A tryptophan on a strand marks this site on an ethanolamine utilization protein from Oscillospiraceae, amid arginines, glycines and an alanine-rich stretch of helix. The binder is an antibody Fv, numbered sequentially along each chain. Every structure and outcome here reflects a computed view of the interface, with nothing measured in a laboratory.

Target sequence: MRLEWRGRTLVITWLPVGAMGRLAAMAPASPGETEVLAALLAGARVCLERKALEYRLYRRTAPPSIYRRCLALERQLREMGICVAGTGGR

Starting design: VH: QVQLVQSGAEVKKPGSSVKVSCKASGYSFILSMLSWVRQAPGQGLEYLGYILPLFGTKNYNEKFKGRVTITADKSTSTAYMELSSLRSEDTAVYYCARYPLAGYSEEDSMVWGQGTMVTVSS VL: DVVMTQSPLSLPVTLGQPASISCRSSQSLVLSDGDNELNWFQQRPGQSPRRLIYKASIRASGVPDRFSGSGSGTDFTLKISRVEAEDVGVYYCMQDVSSSITFGQGTKLEIK

Modelled complex:
Amino acid sequence: MRLEWRGRTLVITWLPVGAMGRLAAMAPASPGETEVLAALLAGARVCLERKALEYRLYRRTAPPSIYRRCLALERQLREMGICVAGTGGR
Amino acid sequence: QVQLVQSGAEVKKPGSSVKVSCKASGYSFILSMLSWVRQAPGQGLEYLGYILPLFGTKNYNEKFKGRVTITADKSTSTAYMELSSLRSEDTAVYYCARYPLAGYSEEDSMVWGQGTMVTVSS
Amino acid sequence: DVVMTQSPLSLPVTLGQPASISCRSSQSLVLSDGDNELNWFQQRPGQSPRRLIYKASIRASGVPDRFSGSGSGTDFTLKISRVEAEDVGVYYCMQDVSSSITFGQGTKLEIK
């Protein structure tokens, strides 16, 4: 996954499917995943650009069941406090 | 009460380095963003860089890349800014400033240190 | 980097009259949650800066209600409804949306 601090906001610029699942489970496996969870716990703003979501590359190819699980994981990240934005620039 | 107390004024020769300290008290140092800003005589405010002590993450203004080093000592709640290869145009008041990481309560407002005058002359 | 442009740079005002300071950013300061991350600072002669306004329009604690902020996106305004003698100083806008913090050039407010 790729991260960038913009002021007091941590921005996730690339989120692989595996990392998405590990964040949602509170089970980090990398320094970046640990940093995201620590930032959320510290009350910092954490944002994710929609284009950063790897699973969306598979919208046309993935079987509906696994794709729906990815949609549910994205929803869970929003409930954990991650702000999911469009392609930015609005 | 949150306070930032900076080290005393310094007079330096061109080509030397200066290290300014900023000691925080009254609130959590680790849950903060610490910024460094300078102001040359009669001039506006100029950003140098910041550190996030919880993560060790740093950002520097590209104008100063290679000359500025920002560090933090969590055990003493103290941030440091070191500027190397000093020139006469680096003569300025240097400020540290603190923001809490939590953005949903801005009543813990940004706090500035008292400033440290650094004079660079032959 | 986000460029912050203030106008005017010098603002002589008669006591009791209103004052208005403009700030324009080269990029939108709106975060994904709808907040504008625009700050206004006051620096009195010989003092450290202090924050007056955050999130474009919210007065910081202890700031008199004669100070107000407005604007959205790229265009922002600080207003003082009636200038008092203690308002002398330099006013800065600042953004902290991008990876680098940037300030406007400053507006020097003076009493005529």

At the start, heavy-chain L52, F55 and T57 gather around target W5, while heavy-chain M33, Y99 and P100 meet target R8. Light-chain L31, D33 and E37 engage target R45.

What happens when light-chain E37D shortens an acidic side chain in CDR-L1? The mutation is predicted to be tolerated, and the starting design remains the incumbent, the best design so far. Glutamate forms salt bridges with target R8 and R45, whereas aspartate holds no steady contact. Light-chain D96 picks up a salt bridge to target R8, which may offset the loss.

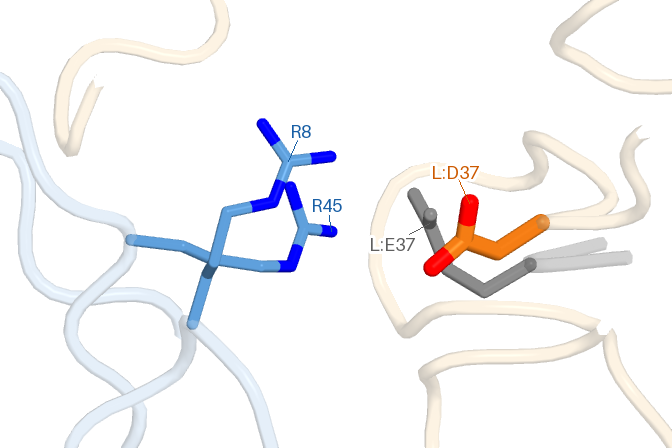
Light-chain E37D near target R8 and R45, with the old side chain gray, the new one orange and target residues blue. The close-ups each come from a single predicted structure, whose polar contacts are dashed; the discussion ignores those that don't recur across predictions.

How do heavy-chain F55Y, P100W and L101H fare together? The variant ranks far worse and is dropped. In the incumbent, F55 of CDR-H2 rests against target W5, E35, A38 and A39, while in CDR-H3 the P100 backbone hydrogen-bonds to target R8 and L101 only grazes the surface. The variant cannot be placed reliably, so its contacts are unknown. Added bulk or polarity may be responsible, but no single mutation can be blamed.

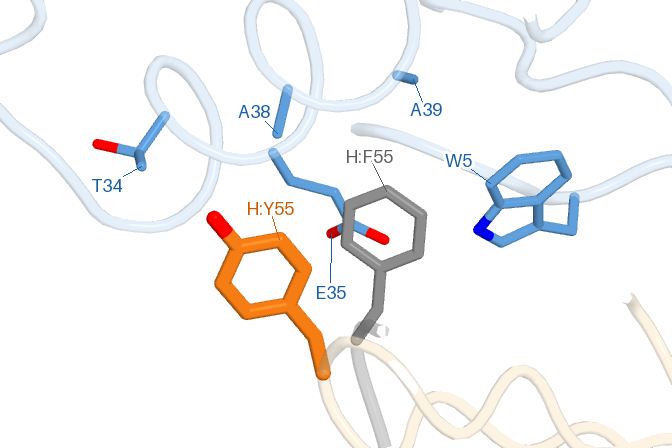
Heavy-chain F55Y beside target W5, E35, A38 and A39.

What follows from heavy-chain L101I with light-chain L31D and D96S? The predicted effect is strongly negative, so the incumbent stays. Light-chain L31 originally lies against target R45, and the other two positions make only faint contact. An aspartate might seem a natural partner for arginine, but the model finds no dependable arrangement in which to check that pairing, leaving the cause unresolved.

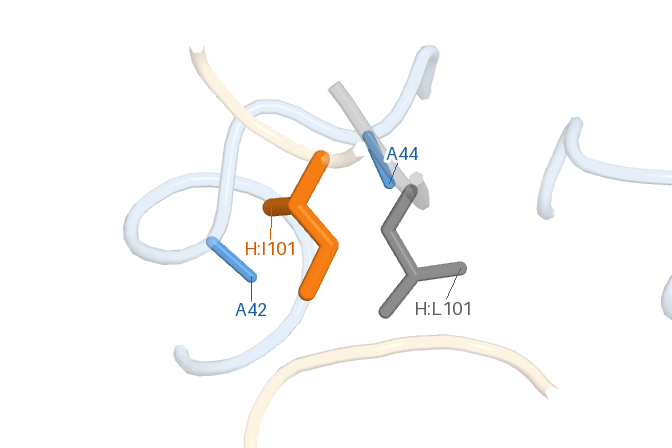
Heavy-chain L101I laid onto the earlier design's pose, near target A42 and A44.

Where does a variant with heavy-chain P100Y and G103D plus light-chain S99L rank? It ranks far worse and is set aside. Beforehand, the heavy-chain P100 backbone bonds to target R8, heavy-chain G103 skims target R8 and G43, and light-chain S99 brushes the target from E4 to G7. The new binding geometry is uncertain. Replacing both a proline and a glycine could reshape CDR-H3, though the leucine may also contribute.

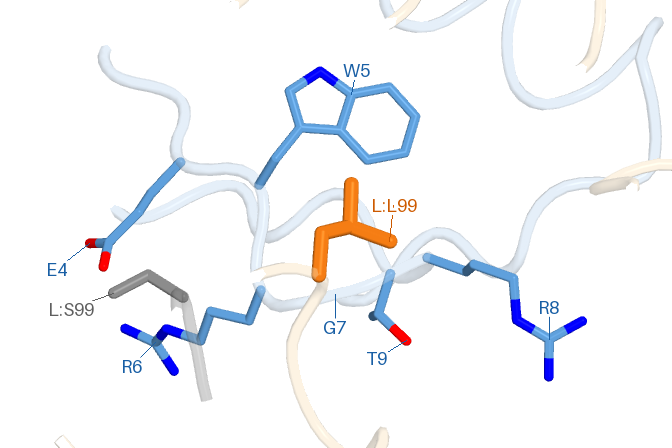
Light-chain S99L superimposed on the earlier design's pose, with target residues E4 through T9.

Does light-chain L31H alone change the ranking? It makes little difference, and leucine is kept. Histidine preserves the contact with target R45 and uses its polar ring to touch and hydrogen-bond to target T9. Meanwhile, light-chain E37 loses its salt bridge to target R8, so gain and loss may cancel.

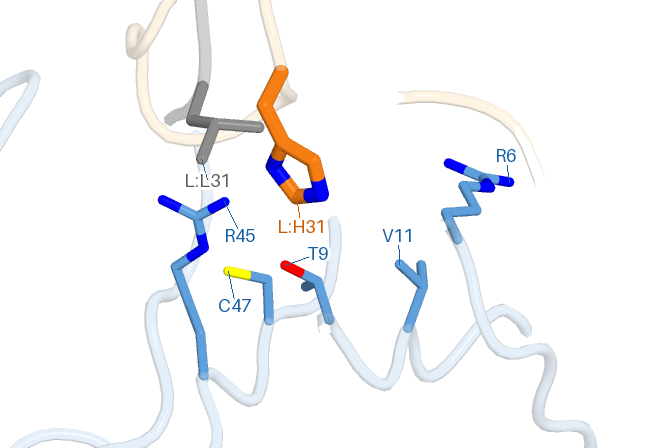
Light-chain L31H among target T9, V11, R45 and C47.

What is the effect of heavy-chain F55D combined with light-chain L31F and S98T? The set is predicted to be severely damaging and is discarded. It alters the heavy-chain ring beside target W5, the light-chain leucine on target R45, and a CDR-L3 serine whose backbone bonds to that of target G7. No trustworthy pose emerges. Aspartate plausibly suits neither the nonpolar patch nor the nearby target E35, but its effect is not isolated.

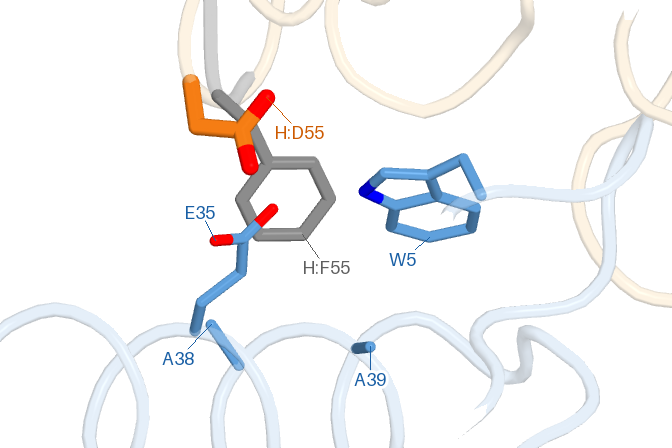
Heavy-chain F55D laid onto the earlier design's pose, beside target W5, E35, A38 and A39.

How does the design respond to heavy-chain F55K and L101M? It ranks far worse, and neither mutation is kept. Lysine could in principle pair with target E35, but it lacks the flat face that phenylalanine presents to target W5 and the helix. Methionine replaces a leucine with only marginal contact. Loss of the ring is a reasonable suspect, although the variant's placement is too uncertain to confirm it.

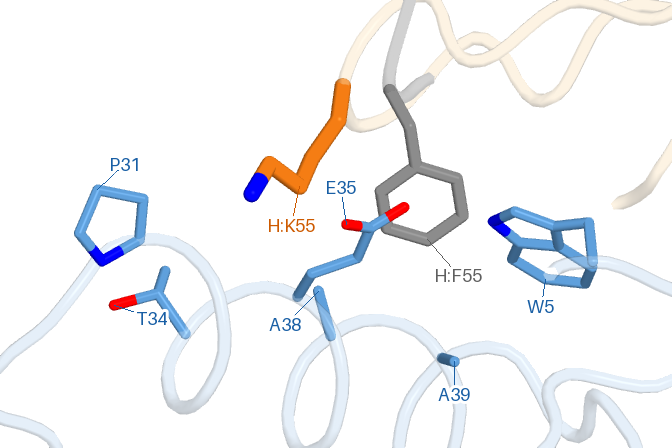
Heavy-chain F55K with target W5, P31, T34, E35, A38 and A39.

What do heavy-chain M33F, L52I and A102N do as a group? They are predicted to be advantageous, and this variant becomes the incumbent. In CDR-H1, F33 keeps methionine's contact with target R8 and also reaches target W5, both good partners for an aromatic ring. Heavy-chain I52 and N102 retain their predecessors' contacts with target W5 and G43, respectively.

Elsewhere, heavy-chain T57 trades contact with target W5 for a hydrogen bond to target E35, and heavy-chain L101 settles against the tryptophan. Light-chain V97 gains a backbone bond to target G7, while light-chain E37 loses its bridge to target R8. Closer packing around the tryptophan may explain the gain, but the credit belongs to the group.

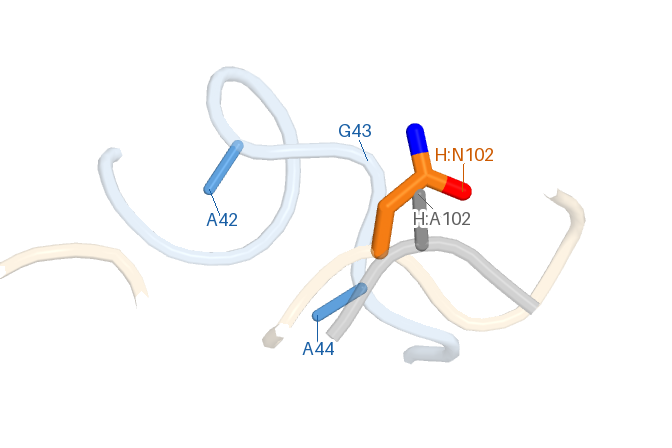
Heavy-chain A102N next to target A42, G43 and A44.

How does heavy-chain G103Y with light-chain K55E compare? The predicted effect is neutral, and the incumbent stands. Tyrosine keeps glycine's backbone bond to target G43 and lies against target R8 and R45, but the backbone bond to R45 disappears. In CDR-L2, glutamate removes a positive charge near that arginine without finding a steady partner. Heavy-chain N102 gains a backbone bond to target R8, while heavy-chain Y104 leaves target G43 and light-chain V97 loses its bond to target G7. These exchanges appear to balance.

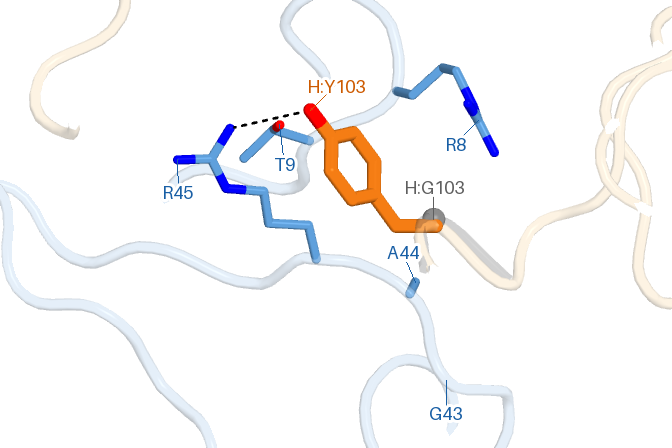
Heavy-chain G103Y near target R8, G43 and R45.

What comes of heavy-chain Y50V, L54I and Y104N? They are predicted to be tolerated, but are not adopted. In CDR-H2, Y50 and L54 only brush target W5 and A38, and their replacements make no lasting contact. In CDR-H3, Y104 rests on target G43 and R45, whereas asparagine merely grazes G43. Light-chain V97 also loses its bond to target G7. These contacts seem to contribute little.

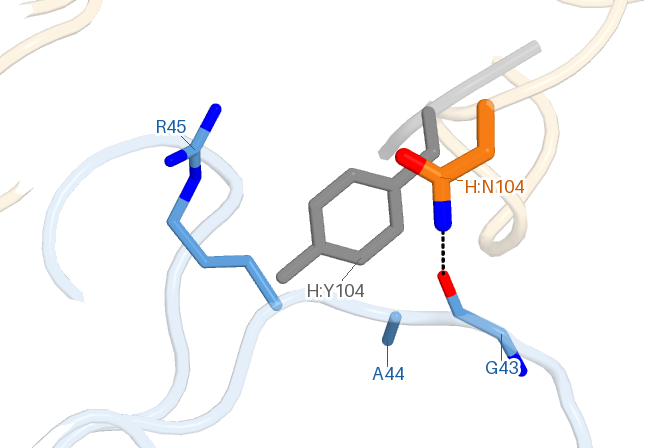
Heavy-chain Y104N alongside target G43, A44 and R45.

What if heavy-chain N102F puts an aromatic ring into CDR-H3? The variant ranks worse, so asparagine stays. Both residues sit against target G43, and phenylalanine even adds a backbone hydrogen bond to target R8. The contacts do not explain the decline.

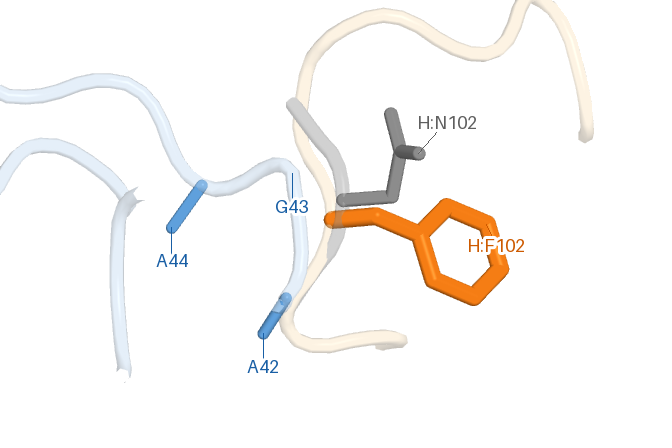
Heavy-chain N102F beside target A42, G43 and A44.

And how does heavy-chain N102Y fare? Its predicted effect is negative, and the incumbent is unchanged. Tyrosine touches target G43 just as asparagine does. Since both aromatic replacements lose ground, this position facing a small-residue loop probably prefers a compact side chain.

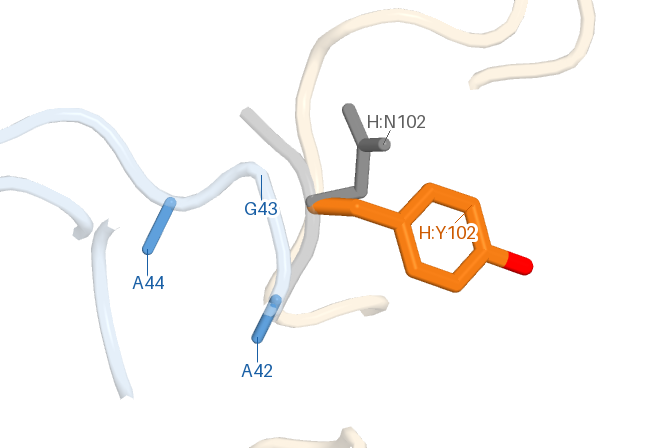
Heavy-chain N102Y facing target A42, G43 and A44.

What does heavy-chain G103Q do on its own? It ranks better and is carried forward in the new incumbent. The backbone bond to target G43 survives. Where glycine bonds to target R45 through its backbone, glutamine both hydrogen-bonds to the arginine and lies along it. A flexible, neutral amide plausibly suits arginine's long stem and polar tip, apparently outweighing the lost contact between heavy-chain Y104 and target G43.

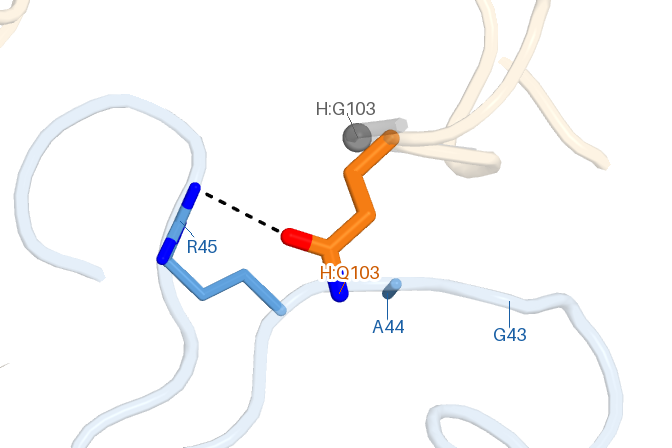
Heavy-chain G103Q with target G43, A44 and R45.

What happens when light-chain D35E lengthens an acidic side chain in CDR-L1? The ranking is essentially unchanged, and aspartate is retained. Its salt bridge to target R45 vanishes in the variant, with glutamate making no stable contact. That bridge therefore seems dispensable here.

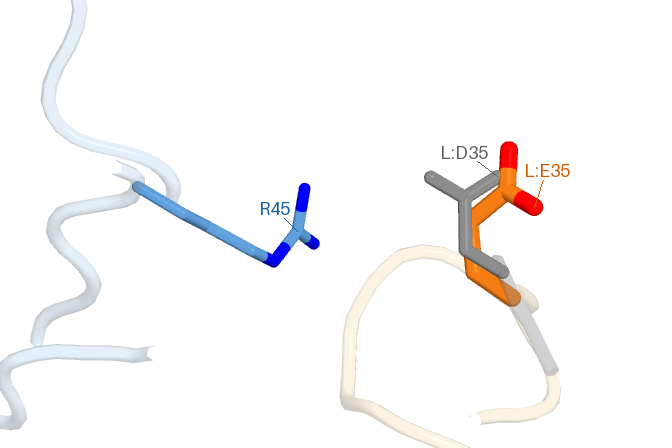
Light-chain D35E and target R45.

How do light-chain D33N and S99T affect the design? The pair is predicted to be advantageous and joins the incumbent. In CDR-L1, asparagine gives up aspartate's salt bridge but stays against target R45. In CDR-L3, threonine turns serine's glancing contact into a hydrogen bond to the backbone of target W5. Light-chain L31 now reaches target R90, light-chain S32 bonds to the backbones of target V84 and R90, and light-chain R51 no longer sits near the like charge of target R8. The wider hydrogen-bond network may drive the gain, though neither mutation is tested alone.

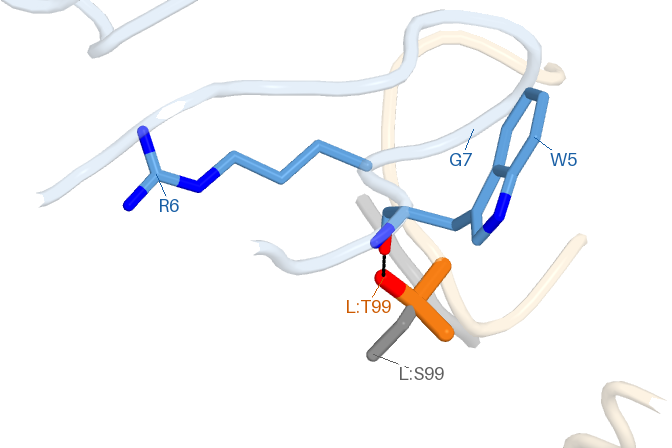
Light-chain S99T next to target W5, R6 and G7.

What results from light-chain L31N with S98A? The combination is predicted to be damaging and is not kept. Leucine lies against target R45 and R90, while asparagine scarcely reaches R45. Neighbouring light-chain S32 loses its bonds to target R45 and V84 and shifts from target A85 to C47, and light-chain R51 again approaches target R8. Alanine replaces serine's faint contact with a backbone bond to target G7, and light-chain E37 bridges to target R45, but these gains apparently cannot make up for the disturbed CDR-L1.

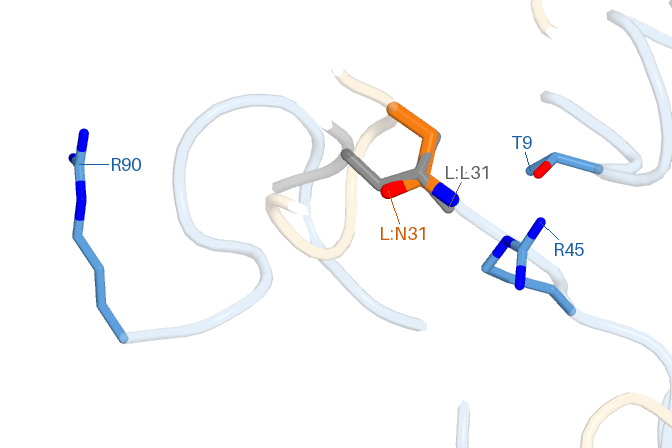
Light-chain L31N among target T9, R45 and R90.

Where does heavy-chain F55R leave the design? It ranks worse, so phenylalanine remains. Arginine hydrogen-bonds to the backbone of target P31 and lies along target P31, T34 and E35, abandoning the ring's contacts with target W5, A38 and A39. Heavy-chain L54 picks up target A38, while heavy-chain L101 loses target A44. This isolated mutation suggests that polar contacts along the helix are a poor substitute for covering the nonpolar patch.

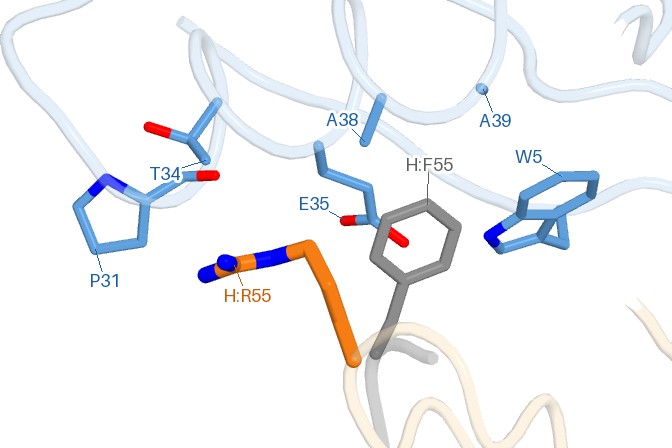
Heavy-chain F55R near target W5, P31, T34, E35, A38 and A39.

The best design overall carries heavy-chain M33F, L52I, A102N and G103Q with light-chain D33N and S99T. It ranks far better than the start, and its interface is predicted with moderate confidence.

Final design: VH: QVQLVQSGAEVKKPGSSVKVSCKASGYSFILSFLSWVRQAPGQGLEYLGYIIPLFGTKNYNEKFKGRVTITADKSTSTAYMELSSLRSEDTAVYYCARYPLNQYSEEDSMVWGQGTMVTVSS VL: DVVMTQSPLSLPVTLGQPASISCRSSQSLVLSNGDNELNWFQQRPGQSPRRLIYKASIRASGVPDRFSGSGSGTDFTLKISRVEAEDVGVYYCMQDVSTSITFGQGTKLEIK

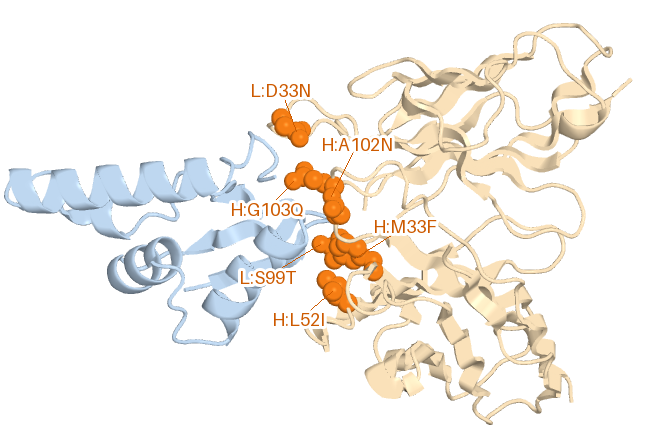
The whole final complex, with the target pale blue, the binder pale orange and side chains that differ from the start as orange spheres.

The predictions favor a binder that surrounds target W5 with aromatic and aliphatic side chains, here heavy-chain F33, I52, F55 and L101, with heavy-chain T57 bonding to target E35. Target R8 is met by the rings of heavy-chain F33 and Y99 and the backbone of heavy-chain P100. At target G43 and R45, they favor a compact residue at heavy-chain position 102 and glutamine at 103.

On the light chain, the favored arrangement has L31 against target R45 and R90, N33 against target R45, V97 at target R90, and small hydroxyl-bearing residues, S32 and T99, bonding to the target backbone. Despite the site's arginines, packing and neutral hydrogen bonds appear to matter more than salt bridges. The predictions argue against a charge at heavy-chain position 55 or an aromatic ring at heavy-chain 102. More tentatively, since these were changed only in combinations, they discourage replacing heavy-chain P100 or putting aspartate or asparagine at light-chain 31.